The target is inosine/xanthosine triphosphatase from Bacteria candidate phyla.

Target sequence: MKIIVGSKNELKINAVKEVLTLYPDLFPDTDILGVDSGVDLYGHPITLEETVEGAIDRAKKVLGDCDYSFGLEGGLLKVPLTKSGYMEISVCAVYNGSDISLGLSPAFEWPEDVTKMILSGKADGSQAFKRLGLTKEDKLGAIKGGIAGILTKGRLTREELIKTSVIAALIRLENPEYYNREGDSSHNI

Starting minibinder: MEEFFRSLTPEQQEDLEIVEAGANSDDDPSAGEKIPAMAGLDYQQRKERFLQAQRGVERLRALLAQ

Computed backbone of the complex, before any changes:
């Protein structure tokens, strides 16, 4: 089975790879490739709509000679009654050429100064953390648990958050009897 | 290659540069800011400009296939 992830980011590719090992019936013998989608040119999403659209666009733009494509996007969403007005969330889109399935991770509030810098359009999350000196590490790297890993002191990494969004996106695909009720004649015996 | 690129209109050249940048963005959300045609645009404006560039490149490919 051939899988394309709409990013060359190894953390995103590995998150998908590891989750798919939990689904040997849906995703047997996967061959996974990462491809740039062009969605990076849009910038850091600042609404849930933009974050979801970015994930979908990543999946759709890289669908080619593959059975499924995955789009993974991080971005801000508005959350009322928070100190910053926003939380950061990860979104997964899974695309088979016809249908999109979505999954969202847990969201959490970032430091207000980080959020303000992103909203101004001057930086993404990693750049904002580095510019404000909020990390003790010399190198953030996309692989080393990300901002979530820093803020939780290793209790919850960016890779783990991304994996939760992937698992959530697969719920509909694993349960066609509950989600594909109208006219769906999945007869593969 | 250089001769082909110089034969394109400024708009066609810009479209090719945008599409190529998207194919080599390396998961860098600041990549759009580095492109003169996209600098200063917001998220939705950059998305629309990229889609326009893709359509422009597809039209160019169709002309070259004739």

All structures and outcomes here are computed predictions, untested by experiment.

## Step 1: I18E

With the binder mutation I18E, predicted binding is greatly reduced relative to the starting design. I18, in helix 2, only grazes target L41, yet the variant cannot be placed reliably on the target. That small contact does not explain so large a loss.

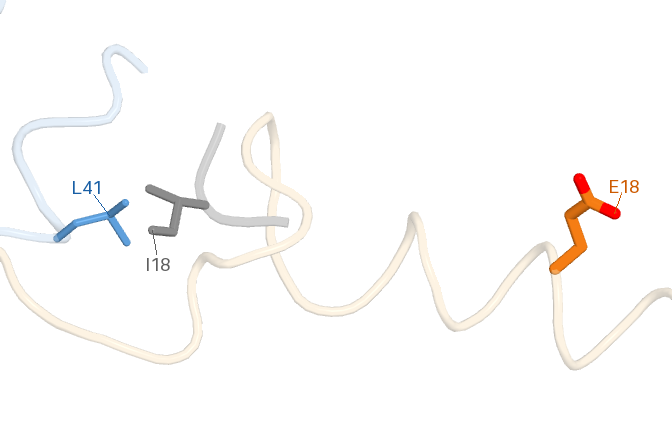
I18E overlaid on the earlier pose near target L41, with the old side chain gray, the new one orange and target residues blue. Here and below, any dashes link polar atoms that lie close in one sampled model; the text follows the consensus of the predictions, so the two can differ.

## Step 2: R46K

R46K leaves predicted binding essentially unchanged, so the starting design remains the current lead. In helix 4, arginine rests against target L41 and Y42, while lysine keeps only Y42. Its contact with L41 appears dispensable.

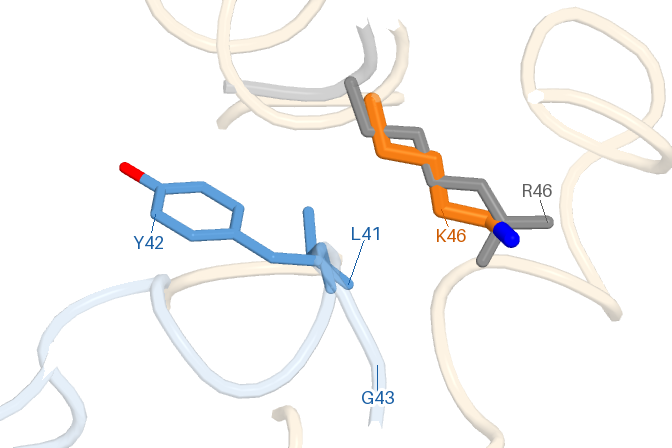
R46K beside target L41, Y42 and G43.

## Step 3: P29K

P29K is predicted to improve binding and becomes the current lead. The loop proline sits against target G43 and D124. Lysine keeps both contacts, reaches target H44, forms a salt bridge with E73 and hydrogen bonds to the G74 backbone, while its own backbone bonds to D124.

Elsewhere, binder A23 gains a backbone hydrogen bond to target K8, binder D27 loses its salt bridge to target R58, and binder D28 loses its backbone bond to target D40. The new pairings probably outweigh those losses and the lysine's proximity to the positive R58.

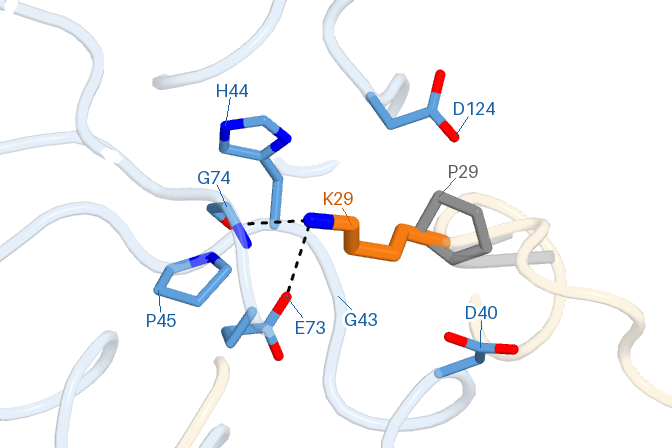
P29K among target G43, H44, E73, G74 and D124.

## Step 4: N24D and K29S

Together, N24D and K29S come out far behind the current lead in the prediction. Serine touches target G43 and hydrogen bonds to D124, but no longer reaches E73 or G74. Binder D24 replaces a marginal contact with a negative charge near target D36. Either mutation could be responsible, and salt bridges gained by binder D26 and D27 do not compensate.

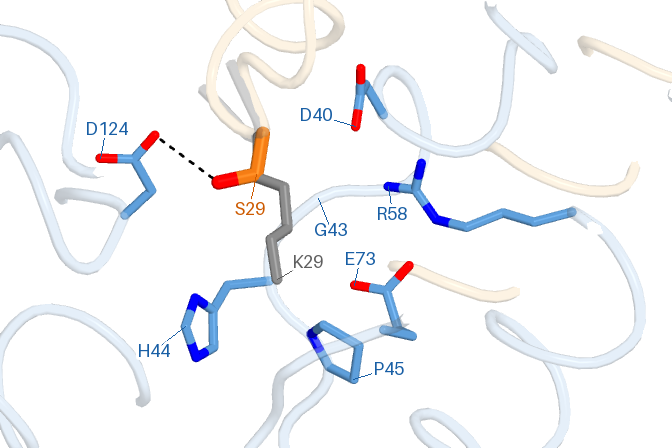
K29S with target G43, E73 and D124.

## Step 5: G22Y and E33S

The modelled interaction gets much weaker with G22Y and E33S. Binder G22 makes a backbone-to-backbone hydrogen bond with target G38. Tyrosine instead lies against target D36, G38 and L41, and binder S25 loses its hydrogen bonds to target D36 and D40. Binder position 33 has little contact before or after, so crowding at 22 is plausible, though not isolated.

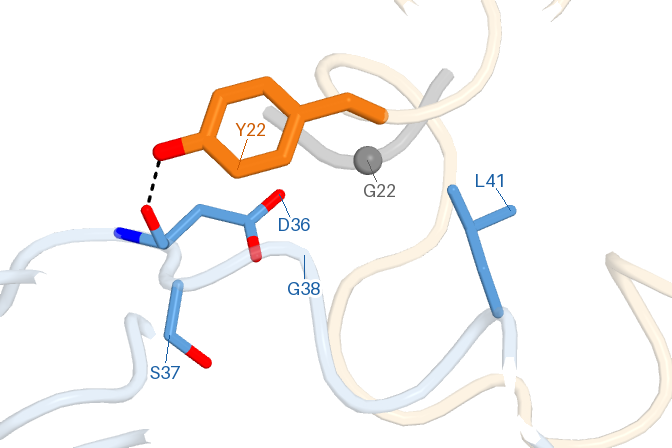
G22Y next to target D36, S37, G38 and L41.

## Step 6: K29R

K29R comes out about level in the prediction, and lysine stays. Arginine preserves the salt bridge to target E73 and the bond to the G74 backbone, adding a hydrogen bond to H44. Either long, positive side chain seems to suit this site.

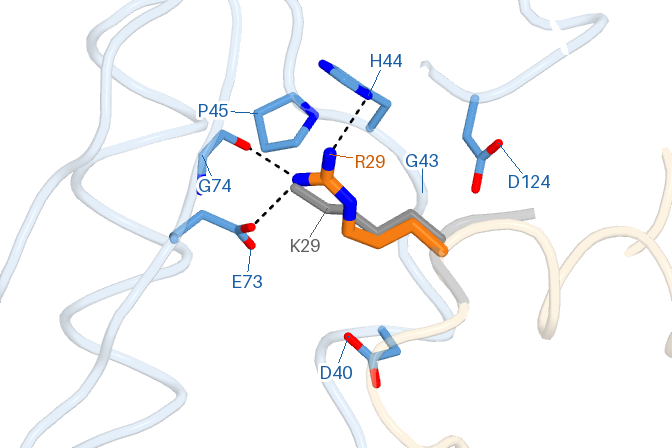
K29R among target H44, E73, G74 and D124.

## Step 7: K29L

K29L is predicted to impair binding severely. Leucine touches target D40, H44 and D124 and keeps the backbone bond to D124, but its hydrocarbon side chain cannot bond to E73 or G74. This suggests that lysine's charged tip matters more than simply filling the space.

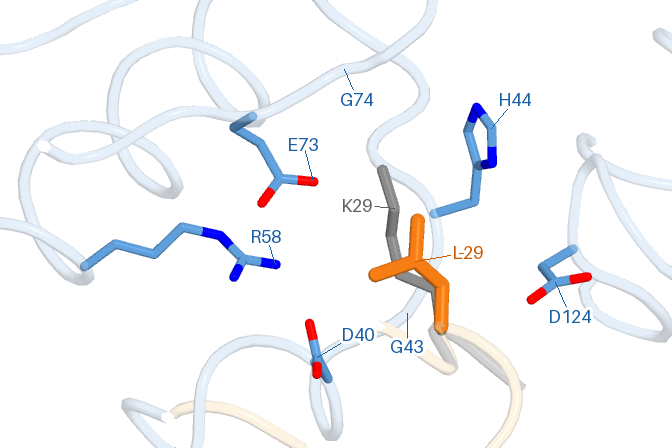
K29L with target D40, H44, E73, G74 and D124.

## Step 8: D27M and Q54S

The modelled interface deteriorates sharply with D27M and Q54S. In the current lead, binder D27 forms salt bridges with target K12 and R158 and a hydrogen bond with N9. Methionine gives these up, merely leaning on target N9 and A142. Binder S54 still hydrogen bonds to target K61, as glutamine does, which makes the lost aspartate the likelier, though unproven, cause.

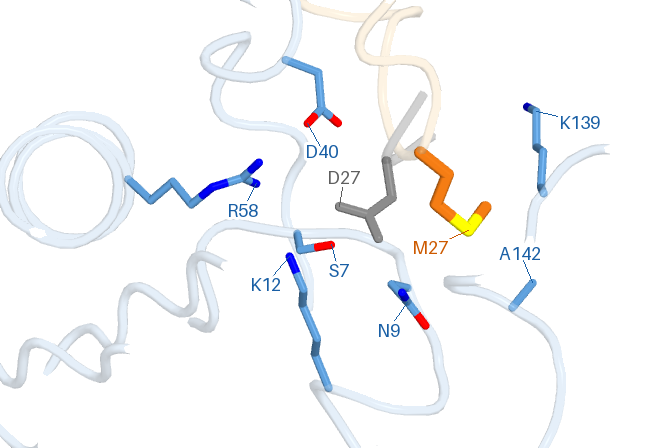
D27M near target N9, K12, D40 and A142.

## Step 9: Y43I and Q54L

Y43I with Q54L greatly reduces predicted binding. Binder Y43 normally covers target Y42 through P45 and E50, while binder Q54 hydrogen bonds to target K61. The variant has no dependable binding geometry, so the missing ring, the missing polar group or both could be at fault.

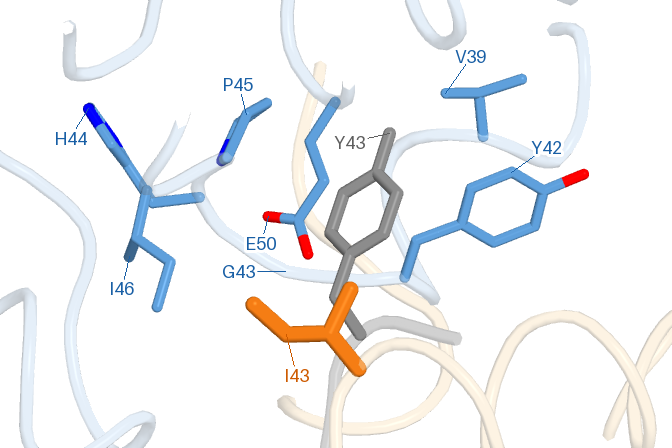
Y43I overlaid on the earlier pose, near target Y42, P45 and E50.

## Step 10: A23Q

A23Q makes no clear difference to predicted binding and is not kept. Both residues hydrogen bond to target K8 through their backbone, which may be why the longer side chain adds nothing.

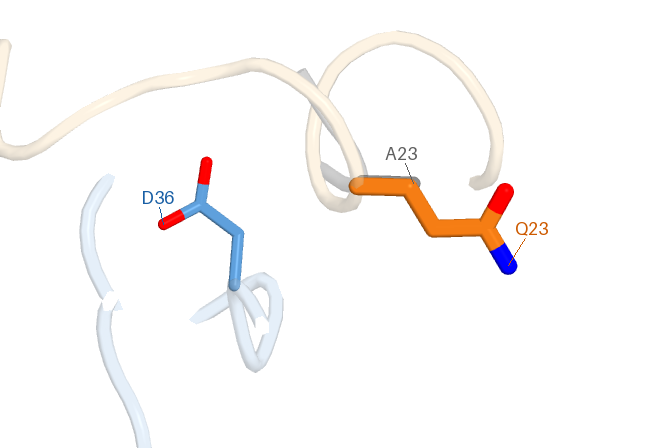
A23Q near target D36.

## Step 11: K47M

With K47M, the modelled interaction gets weaker. Methionine keeps lysine's contact with target Y42 but loses the salt bridges to E53 and D57, and binder R46 slips off target L41. This acidic patch on a target helix appears to favor a positive partner.

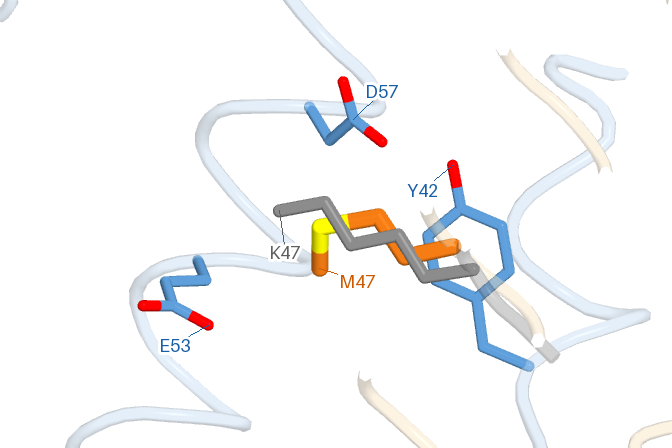
K47M facing target Y42, E53 and D57.

## Step 12: D27Y and F50Y

The pair D27Y and F50Y comes out behind in the prediction. Binder Y27 spreads over target K8, N9, K139, G141 and A142 but forfeits the salt bridges to K12 and R158. Binder Y50 touches the same residues as F50. The likely reading is that broader contact does not replace charge pairing at position 27.

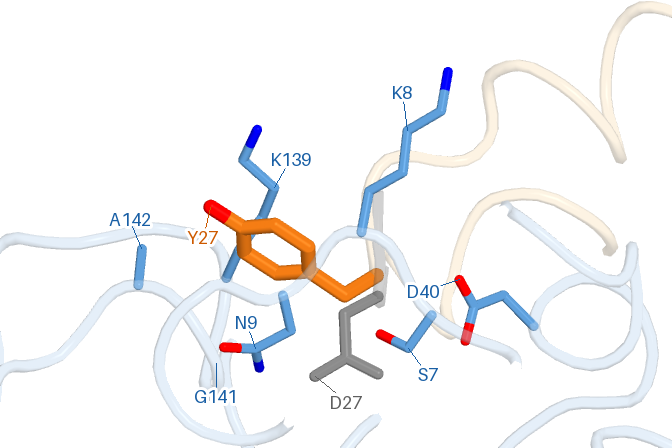
D27Y among target K8, N9, K139, G141 and A142.

## Step 13: S25L

S25L reduces predicted binding. Leucine keeps the backbone bond to target D36 and adds contact with G38 and L41, but loses serine's hydrogen bond to D40. Binder I35 also loses touch with target L41. A small hydroxyl side chain seems a better fit for this loop.

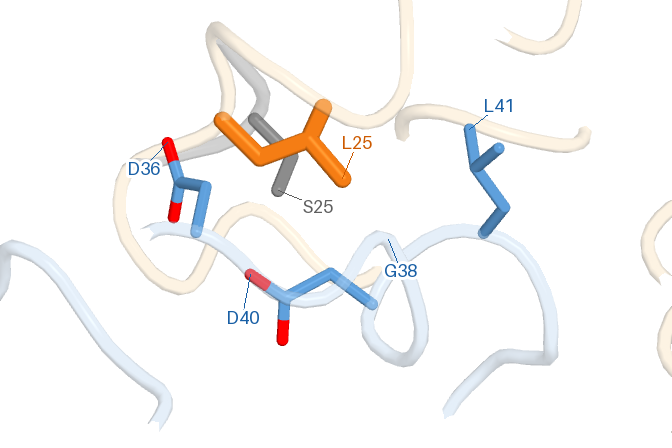
S25L beside target D36, G38, D40 and L41.

## Step 14: M38Q and K47F

Combining M38Q and K47F makes the modelled interaction far weaker, and no reliable placement emerges. The mutations replace the methionine lying against target L41 with a polar residue and remove the charge facing target E53 and D57. Both could hurt, and their shares cannot be separated.

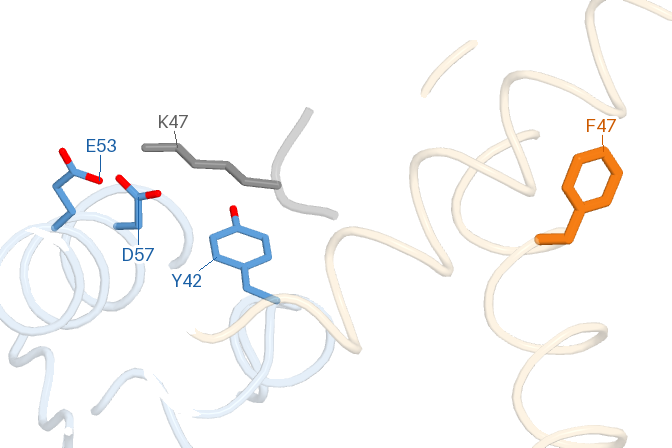
K47F overlaid on the earlier pose, with target Y42, E53 and D57.

## Step 15: G22H

G22H alone falls far behind in the prediction. Histidine touches target G38 without glycine's backbone bond. As in step 5, binder A23 and S25 lose their hydrogen bonds to the target, this time despite new contacts from binder D26. Added bulk probably pushes this stretch out of position.

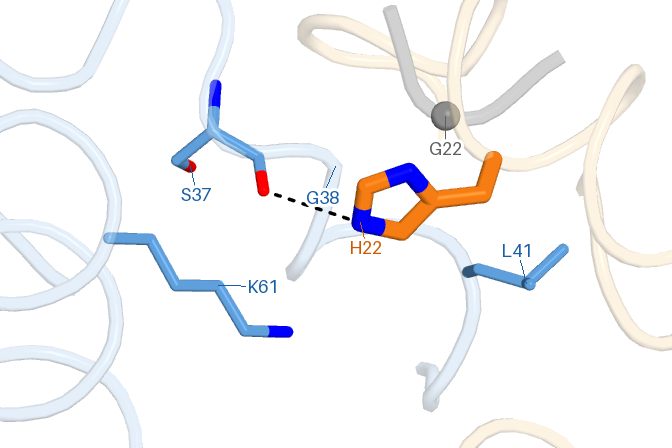
G22H near target S37, G38, L41 and K61.

## Step 16: G22A and S25R

G22A plus S25R is predicted to impair binding heavily. Alanine touches target L41 but lacks the bond to G38, while arginine only brushes target D36 and L41, losing serine's hydrogen bonds. Binder D26 also loses its backbone bond to target D36. Whether alanine alone would be tolerated remains open.

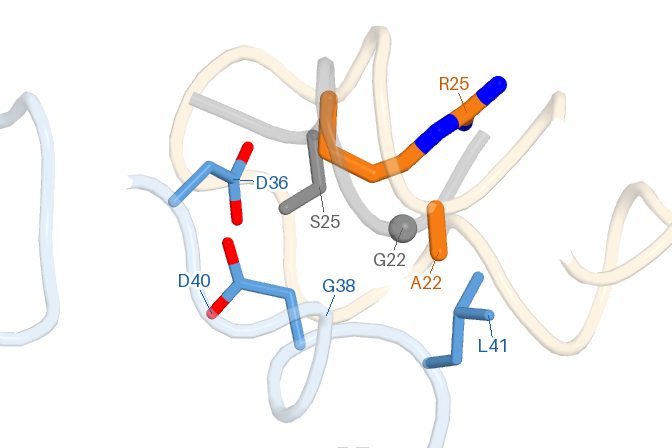
G22A and S25R with target D36, G38, D40 and L41.

## Step 17: Y43F and L51N

The modelled interface improves with Y43F and L51N, and both join K29 in the current lead. Phenylalanine stays against target Y42, P45 and E50, giving up contact with G43 and H44 and tyrosine's hydrogen bond to the E50 backbone. At binder position 51, a leucine that hardly reaches target K61 becomes an asparagine that hydrogen bonds to it.

That polar match may explain the gain, but neither mutation is tested alone. The backbone bond between binder G22 and target G38 also disappears, suggesting that glycine's value lies more in its small size.

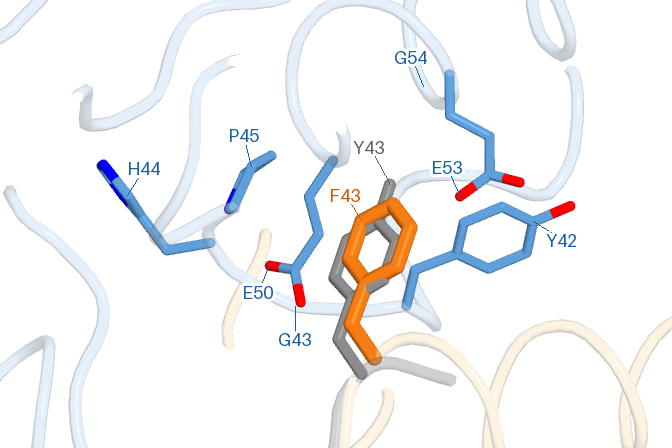
Y43F against target Y42, G43, H44, P45 and E50.

## Step 18: F50Y

Predicted binding is about the same with F50Y, so the current lead keeps phenylalanine. Both rings contact target G38, L41, Y42 and K61. Tyrosine adds a hydrogen bond to the target S37 backbone, perhaps offset by the cost of taking its hydroxyl out of water.

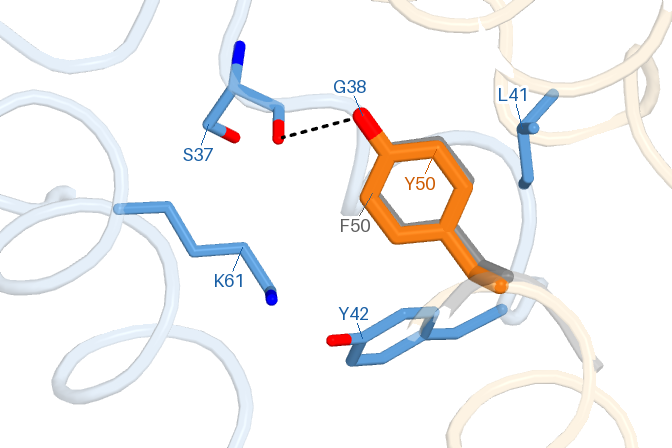
F50Y among target S37, G38, L41, Y42 and K61.

## The final design and what the target favors

The best design is the one from step 17. It carries P29K, Y43F and L51N and comes out far ahead of the start in the prediction, with a confidently modelled interface.

Final sequence: MEEFFRSLTPEQQEDLEIVEAGANSDDDKSAGEKIPAMAGLDFQQRKERFNQAQRGVERLRALLAQ

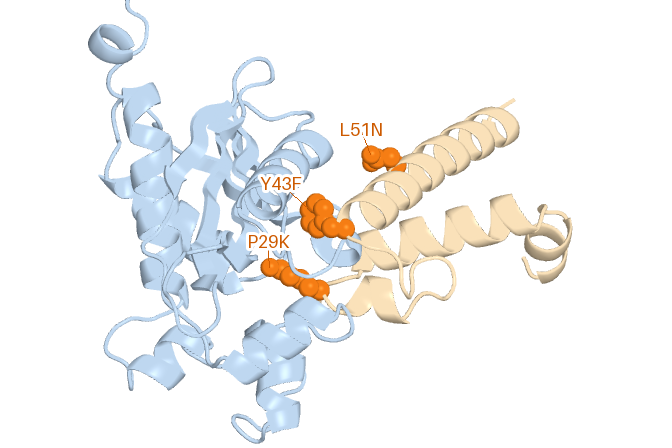
The final complex, with the target pale blue, the binder pale orange and the side chains changed from the start as orange spheres.

In the binder's loop, the predictions favor a long positive side chain at 29, lysine or arginine, reaching target E73 and G74. They favor serine at 25 for target D40 and probably aspartate at 27 for target K12 and R158, although 27 is only changed alongside other mutations.

On binder helix 4, they favor lysine at 47 opposite target E53 and D57, and aromatic rings at 43 and 50 around target Y42. Binder N51 and Q54 supply polar partners for target K61, while binder I35 and M38 give target L41 nonpolar cover, though their individual contributions are untested.

The changes to avoid, by these predictions, are bulk at binder position 22, glutamate at 18, and hydrophobic replacements that remove the hydrogen bonds or salt bridges at 25, 27, 29 and 47.